The target is a STAS domain-containing protein from Amycolatopsis magusensis.

Target sequence: MNTLTVATKTSSEGAVLVVAGDLDFASAPLVREALEGVQVTAGQSLVLDLGGMTFCDSGGLTALVAARHQAVEAGAEIVLAAVPEHTRRILKLVGLESLFVLRPQA

Starting nanobody, numbered sequentially rather than by an antibody scheme: QVQLQESGGGLVQAGGSLRLSCAASAAISPIAVMGWYRQAPGKERAAAAAALTEDFTVAADSVKGRFTISRDNAKNTVYLQMNSLKPEDTAVYYCAALELTPSLGRYWGQGTQVTVSS

Structure prediction before any mutation:
């Protein structure tokens, strides 16, 4: 089990959440808590940097959709960056891939 | 090995409703994604709706507001309620369970035909 960490970076372009560790049912609330501290507006991007994510189950997927909901409500773009290949295949299989802008691994 | 069996397909007029059911032969992990996928003639199979957990569901934009997925883990069953059906919804509908493990275990039903006439 890799403890989940979420680091938030803000700028004029929006916010980046850097997610590292296991994103699962038990740790998903940490992402939701970080999202509560994030404000984005129309024309900005909410970026989830998933390059350090070591595991993602269905509970973890709900956190990604929650981030999307917040970005869409604000009129902002939702981006997943550096999605691990295994997780990207899961996103495609469950029909979630088209809900996000995907950027290659950094 | 889990087997999935769909039921409830058929012919329906546009604007009508159908309810699809999918029974699993054994308990499905509560962390597995259960979903309904469809394949229209000449198209690739695509997700229509998925239950990420018993309480958290998503739907494709093309069916949002019209299709509702639900899962009952106690009954090993997932449902798709399809309302306001359009001819474009005509497809073979497949139930699937996706275990989110490194091996990505996937189980598919045999499919049930839904035909929506204008």
């Amino acid at each position: 089990m890799n403890t989940l960490t979420v680091a938030t970076k803000t700028s004029s372009e929006g916010a980046v959440l850097v997610v590292a560790g296991d994103l699962d049912f038990a740790s998903a609330p940490l992402v939701r808590e970080a999202l509560e501290g994030v404000q984005v507006t129309a024309g900005q991007s909410l970026v989830l940097d998933l390059g350090g994510m070591t595991f993602c189950d269905s509970g973890g997927l709900t956190a990604l959709v929650a981030a999307r909901h917040q970005a869409v409500e604000a009129g902002a773009e939702i981006v997943l960056a550096a999605v691990p290949e295994h997780t990207r295949r899961i996103l495609k299989l469950v029909g979630l891939e088209s809900l996000f802008v995907l950027r290659p691994q950094a | 090995q889990v087997q999935l069996q769909e039921s409830g397909g058929g012919l329906v007029q546009a604007g009508g409703s159908l309810r699809l059911s999918c029974a699993a032969s054994a308990a499905i992990s509560p962390i597995a994604v259960m979903g309904w996928y469809r394949q229209a003639p000449g198209k690739e199979r695509a997700a229509a709706a998925a239950a990420l957990t018993e309480d958290f569901t998503v739907a494709a934009d093309s069916v949002k507001g019209r299709f509702t997925i639900s899962r009952d883990n106690a009954k090993n069953t997932v449902y798709l309620q399809m309302n306001s059906l359009k001819p474009e919804d005509t497809a073979v509908y497949y139930c699937a369970a996706l275990e989110l493990t490194p091996s990505l275990g996937r189980y598919w039903g045999q499919g049930t035909q839904v035909t929506v006439s204008s």

Nothing here is measured; every structure and every effect on binding is a computed prediction.

For the mutant Ile31Asp, in the binder's CDR1, the predicted binding call is an improvement on the starting design. Both residues make a backbone hydrogen bond with target Ser58, so the local contacts do not explain the gain. The differences lie elsewhere: binder Asp61 gains a salt bridge with target Arg68, and binder Leu104 now rests against target Leu93. A small shift in the whole pose may be responsible. Asp31 is carried forward in the running best.

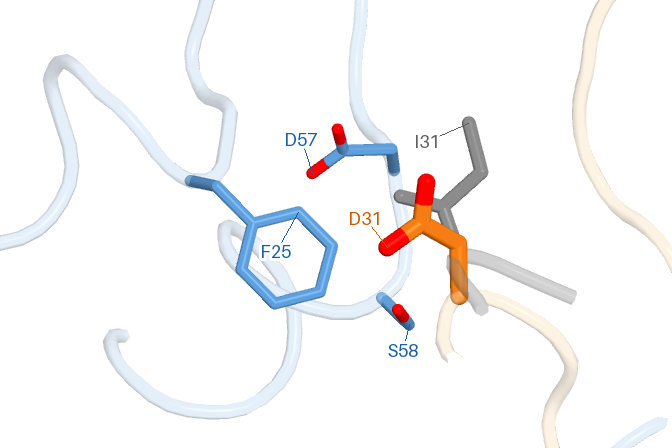
Ile31Asp near target Phe25, Asp57 and Ser58, with the old side chain in gray, the new one in orange and the target's residues in blue. These views use one predicted model apiece and draw its polar contacts as dashes; the discussion ignores those that don't recur across predictions.

Predicted affinity for the target after Leu52Phe, in CDR2, is greatly reduced. In the running best, Leu52 sits against target Leu61, Thr62, Val65 and Leu96, a largely hydrophobic helical surface. With phenylalanine, the binder has no reliable placement on the target. The ring is just as nonpolar but bigger and more rigid, which suggests that shape matters here. The edit is dropped.

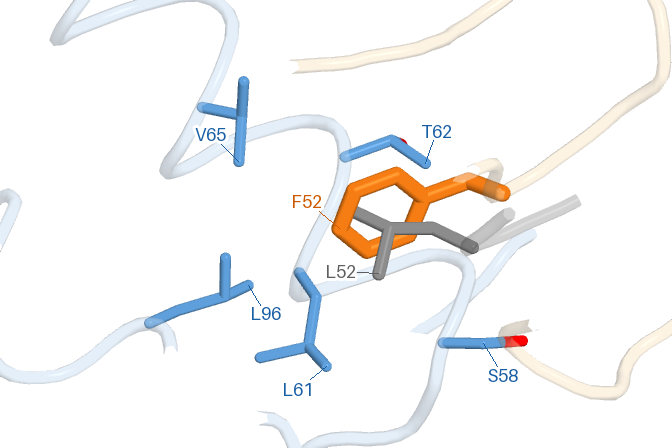
Leu52Phe with target Ser58, Leu61, Thr62, Val65 and Leu96.

With Leu52Arg in CDR2 and Thr101Ala in CDR3, the binder is expected to bind the target much worse. Leu52 had filled the patch around target Leu61 and Leu96, and Thr101 had touched target Phe55; the mutant settles into no dependable complex. Burying arginine's charge in a nonpolar patch is a likely cost, but alanine also shortens the reach toward Phe55, and the effects cannot be separated. Neither edit is kept.

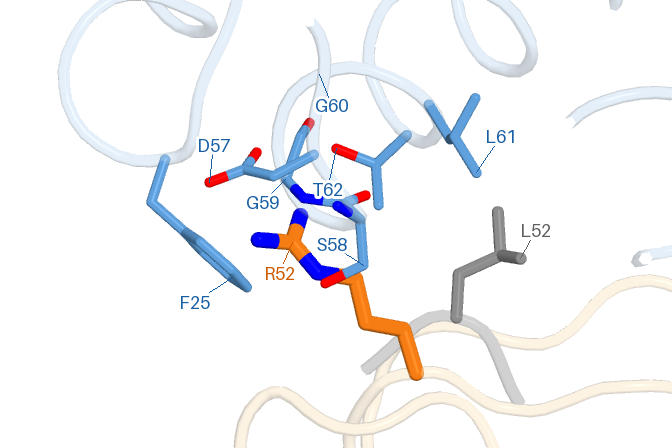
Leu52Arg laid onto the earlier design's pose, near target Asp57, Ser58, Leu61 and Thr62.

The computed effect of Leu98Gly, in CDR3, on binding is strongly unfavorable. Leu98 lies against target Leu93 and Val94, neighboring hydrophobic residues on a helix. Glycine has no side chain to cover them and makes the loop more flexible, and either could explain why the mutant's position on the target becomes uncertain. Leu98 stays.

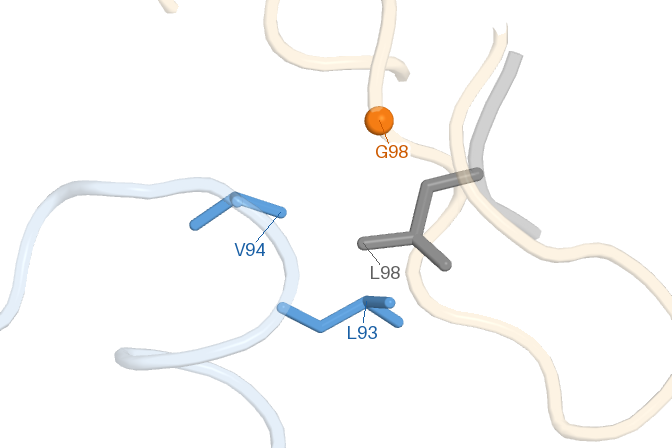
Leu98Gly with target Leu93 and Val94.

Carrying Phe56Tyr in CDR2 and Leu98Pro in CDR3, the binder forms a predicted interaction that is far weaker than that of the running best. Phe56 had covered target Thr62 and Val65, and Leu98 target Leu93 and Val94; now no convincing arrangement emerges. Proline restricts the backbone and lacks leucine's reach, so it is a reasonable suspect. Tyrosine keeps the ring and adds a hydroxyl, but its own effect is unknown. The pair is set aside.

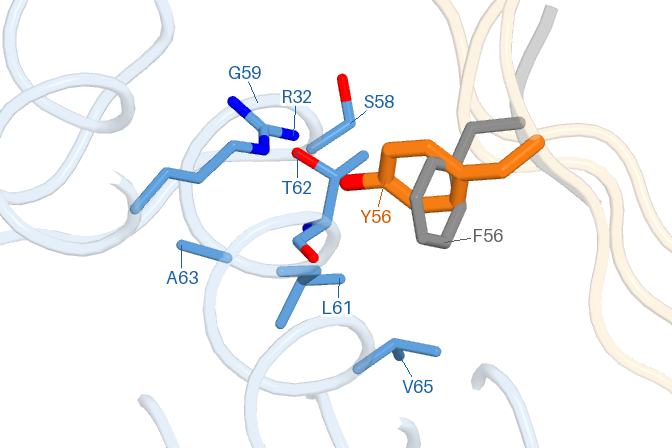
Phe56Tyr laid onto the earlier design's pose, near target Leu61, Thr62 and Val65.

I'd call Asp31Arg with Leu98Glu a predicted loser for binding, by a wide margin. Asp31 had made the backbone hydrogen bond with target Ser58, and Leu98 had covered target Leu93 and Val94. The mutant cannot be placed with confidence. Glutamate would bring a carboxylate against nonpolar side chains, while arginine reverses the charge and adds bulk at position 31. Either could contribute, and neither is retained.

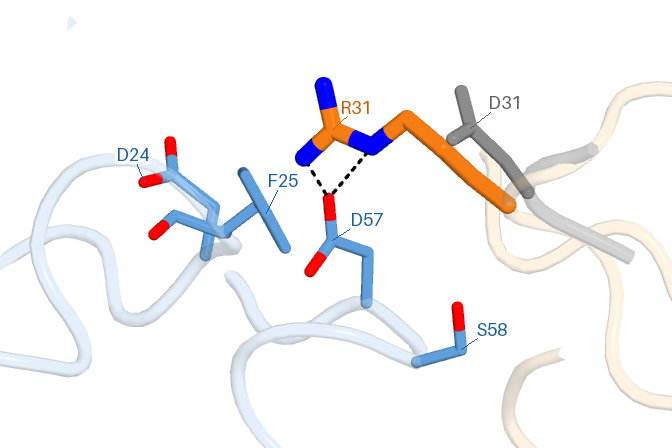
Asp31Arg with target Asp24, Phe25, Asp57 and Ser58.

For the mutant Phe56Gly with Leu98Pro, the predicted binding call is greatly weakened relative to the running best. Glycine removes the ring that lay on target Thr62 and Val65, proline replaces the leucine on target Leu93 and Val94, and no trustworthy complex results. Both mutants containing Pro98 fare badly, which fits a problem with proline, though each also changes Phe56. The running best is unchanged.

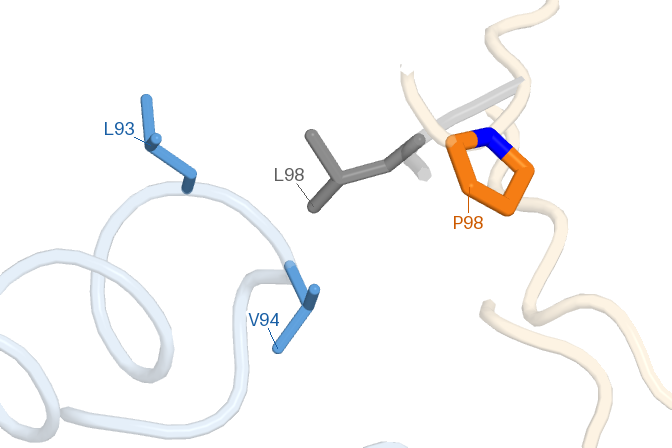
Leu98Pro laid onto the earlier design's pose, with target Leu93 and Val94.

Modelled affinity after Val33Ala, in CDR1, is sharply reduced. Val33 touches target Val94, which binder Leu98 also contacts. Trimming its two methyl groups leaves the binder without a well-defined position on the target. I infer that Val94 needs close nonpolar cover and that alanine is too short to supply it. Val33 remains.

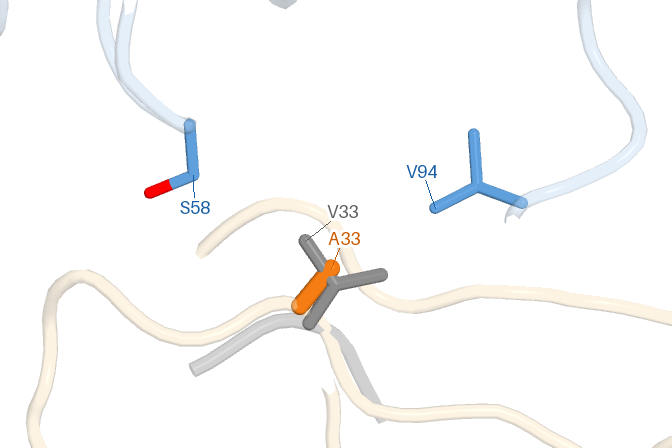
Val33Ala with target Ser58 and Val94.

With Thr101Asp in CDR3, the binder plausibly binds the target worse, according to the prediction. Thr101 leans on Phe55 in a target loop, whereas the aspartate mutant yields no reliable pose. Aspartate lacks threonine's methyl group and would put a negative charge near target Asp57, so poorer packing and repulsion are both possible. The edit is not adopted.

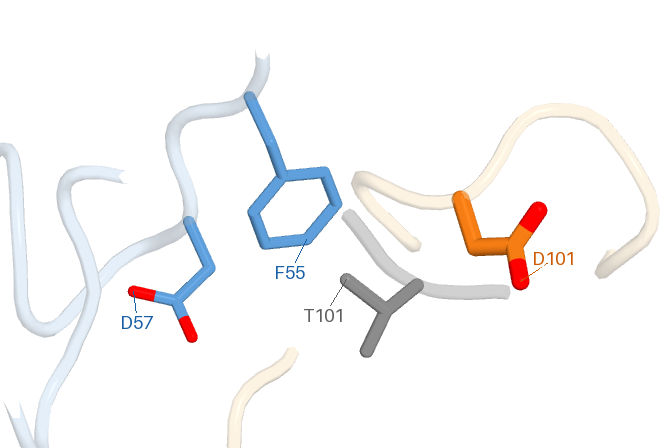
Thr101Asp with target Phe55 and Asp57.

The predicted effect of Leu52Val on binding is very unfavorable. The contacts of Leu52 with target Leu61, Thr62, Val65 and Leu96 give way to an ill-defined complex. Valine is shorter and branches next to the backbone, so it probably cannot reach as far into the patch. Since the larger phenylalanine also does badly, this site seems to ask for leucine's particular size and shape. Leu52 is kept.

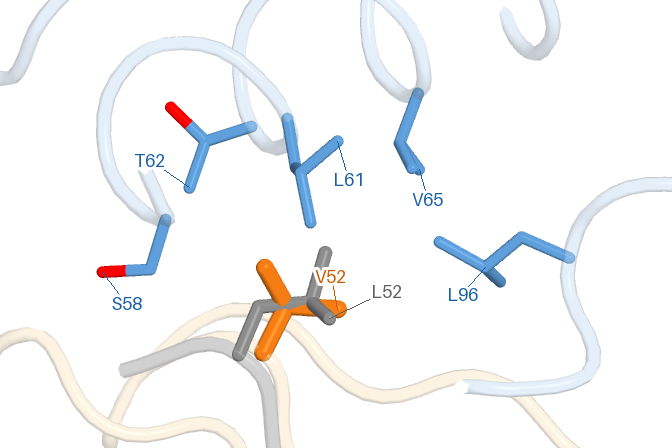
Leu52Val with target Ser58, Leu61, Thr62, Val65 and Leu96.

Carrying Ala50Val in CDR2, the binder forms a modelled interaction that is much stronger than that of the running best. Ala50 only grazes target Val94; valine brushes both Val94 and Leu96. Binder Tyr37 gains packing against Val94 while losing its hydrogen bond to the backbone of target Leu93. The like-charge approach of binder Lys64 to target Arg68 disappears, as does the contact of binder Leu104 with target Arg89.

Valine's own light contacts seem too small to explain so large a gain. It may fill spare room and reseat the binder, improving the fit around Val94 and easing the repulsion. Val50 joins Asp31 in the running best.

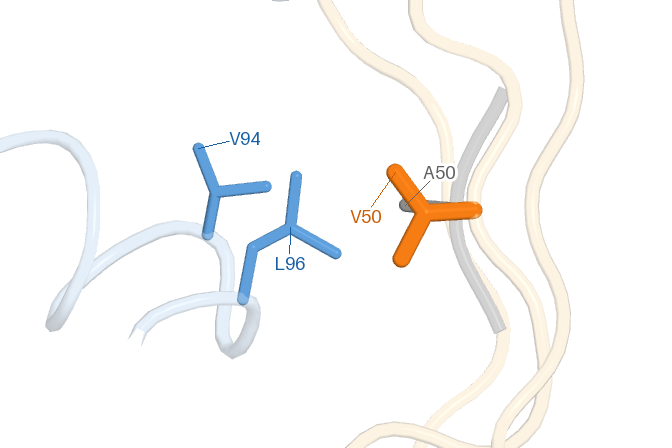
Ala50Val with target Val94 and Leu96.

I'd call Asp31Asn with Leu98Ile a predicted winner for binding the target. Asn31 keeps the backbone hydrogen bond with target Ser58 and adds contact with target Phe25. Ile98 covers target Leu93 and Val94, as leucine did. A neutral amide may sit more easily than a carboxylate beside an aromatic ring and target Asp57. Isoleucine preserves the nonpolar bulk missing from the glycine, proline and glutamate mutants. Neither edit is tested alone, so the gain belongs to the pair, and both are carried forward.

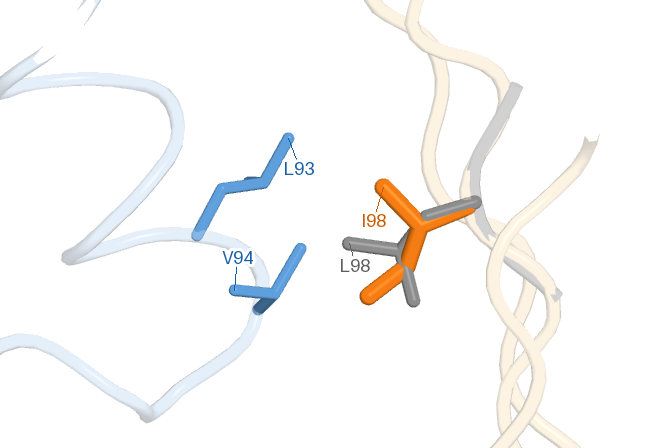
Leu98Ile with target Leu93 and Val94.

For the mutant Arg106Ile, in CDR3, the computed binding call is severely weakened relative to the running best. Arg106 both lies against target Leu93 and hydrogen bonds to its backbone. Isoleucine keeps the packing but cannot make that bond. Other contacts also go: binder Ala47 with target Gly95, binder Thr101 with target Phe55, and the salt bridge from binder Asp61 to target Arg68. Arginine's long chain and polar tip may therefore help hold the whole binder in position. Arg106 stays.

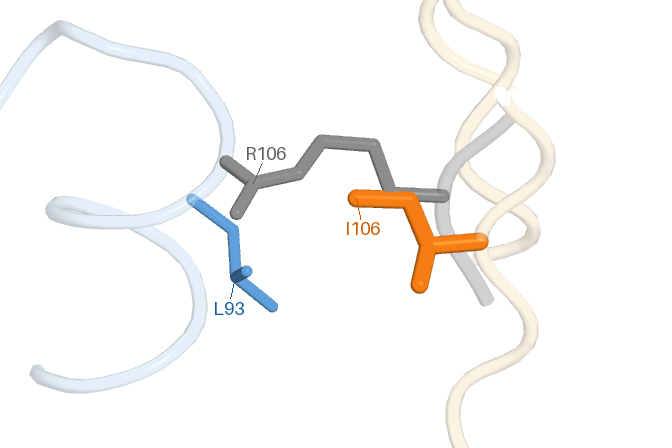
Arg106Ile with target Leu93.

Expected affinity after Leu100Lys, in CDR3, is reduced. Leu100 nestles against target Asp57, Ser58 and Ile90. Lysine might seem a natural partner for Asp57, but it makes no lasting contact with the target, and neighboring binder Thr101 loses target Phe55. The charged, flexible chain probably prefers solvent to a site that includes Ile90. The edit is dropped.

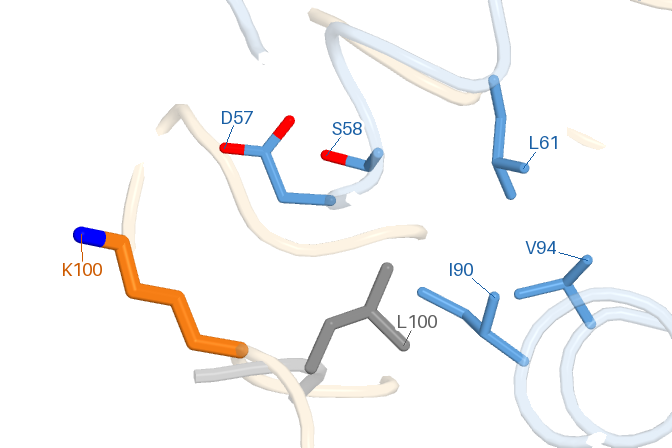
Leu100Lys with target Asp57, Ser58, Leu61, Ile90 and Val94.

With Thr53Ile in CDR2, the binder is predicted to bind the target worse. Thr53 touches target Phe25. Isoleucine keeps that contact and also reaches target Ser58, but binder Asn31 loses its own contact with Phe25. The larger side chain may crowd this corner, gaining contact at another residue's expense. Thr53 is retained.

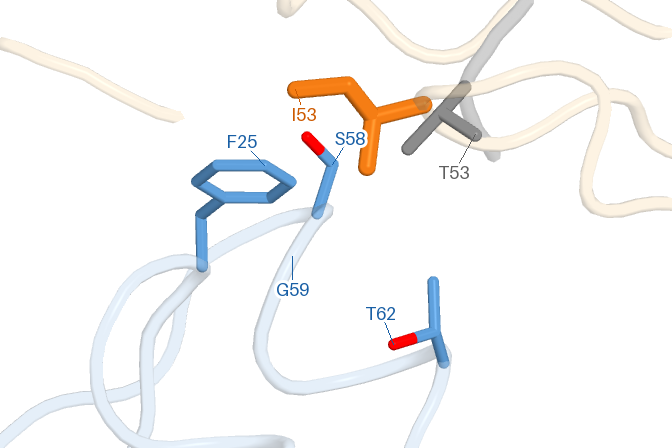
Thr53Ile with target Phe25, Ser58, Gly59 and Thr62.

The modelled effect of Thr53Gly on binding is unfavorable. Where threonine met target Phe25, glycine holds no persistent contact, and adjacent binder Leu52 loses its backbone hydrogen bond with target Ser58. A looser CDR2 backbone could account for that. Taken with the isoleucine mutant, this suggests that a modest side chain suits position 53, enough to meet Phe25 without crowding. The running best is unchanged.

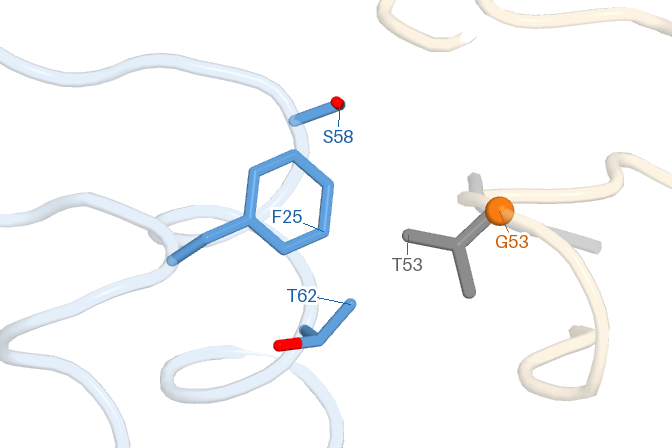
Thr53Gly with target Phe25, Ser58 and Thr62.

The overall best design carries Ile31Asn, Ala50Val and Leu98Ile. It is predicted to bind far better than the starting nanobody, and its interface is modelled with confidence.

Final sequence: QVQLQESGGGLVQAGGSLRLSCAASAAISPNAVMGWYRQAPGKERAAAAVALTEDFTVAADSVKGRFTISRDNAKNTVYLQMNSLKPEDTAVYYCAAIELTPSLGRYWGQGTQVTVSS

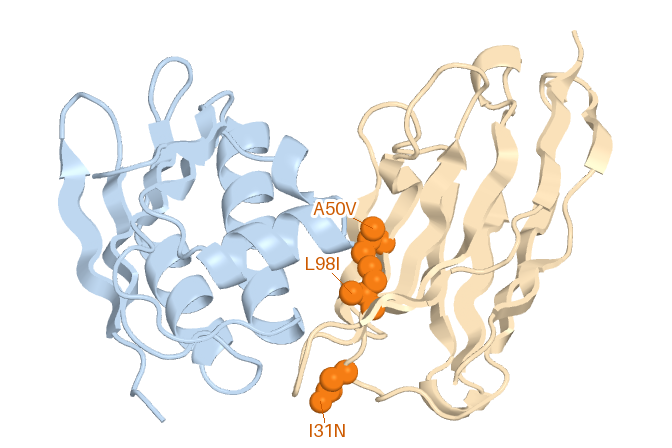
The whole final complex, with the target in pale blue, the binder in pale orange and the side chains that differ from the start as orange spheres.

The predictions favor a binder that covers this target's hydrophobic helical surface with closely fitted nonpolar side chains. Binder Leu52 suits the patch at target Leu61, Thr62 and Leu96, with binder Phe56 and Val58 alongside on target Val65. Around target Leu93 and Val94, the favored binder residues are valine at 33, valine rather than alanine at 50, and leucine or isoleucine at 98. Binder Leu100 and Leu104 extend the cover to target Ile90.

Polar contacts complete the modelled fit. A small polar residue at binder position 31, asparagine in the best design, accompanies the backbone hydrogen bond with target Ser58. Binder Thr53 and Thr101 meet target Phe25 and Phe55, respectively. Binder Arg106 and Tyr37 bond to the target backbone at Leu93 and Val94, and binder Asp61 pairs with target Arg68.

The predictions disfavor a larger or smaller side chain at binder positions 52 and 53, trimming Val33 or the side chain at 98, lysine at 100, aspartate at 101, and a purely nonpolar replacement for Arg106. Arginine at 31 or 52, proline or glutamate at 98, and changes to Phe56 also look risky, though they appear only in paired edits.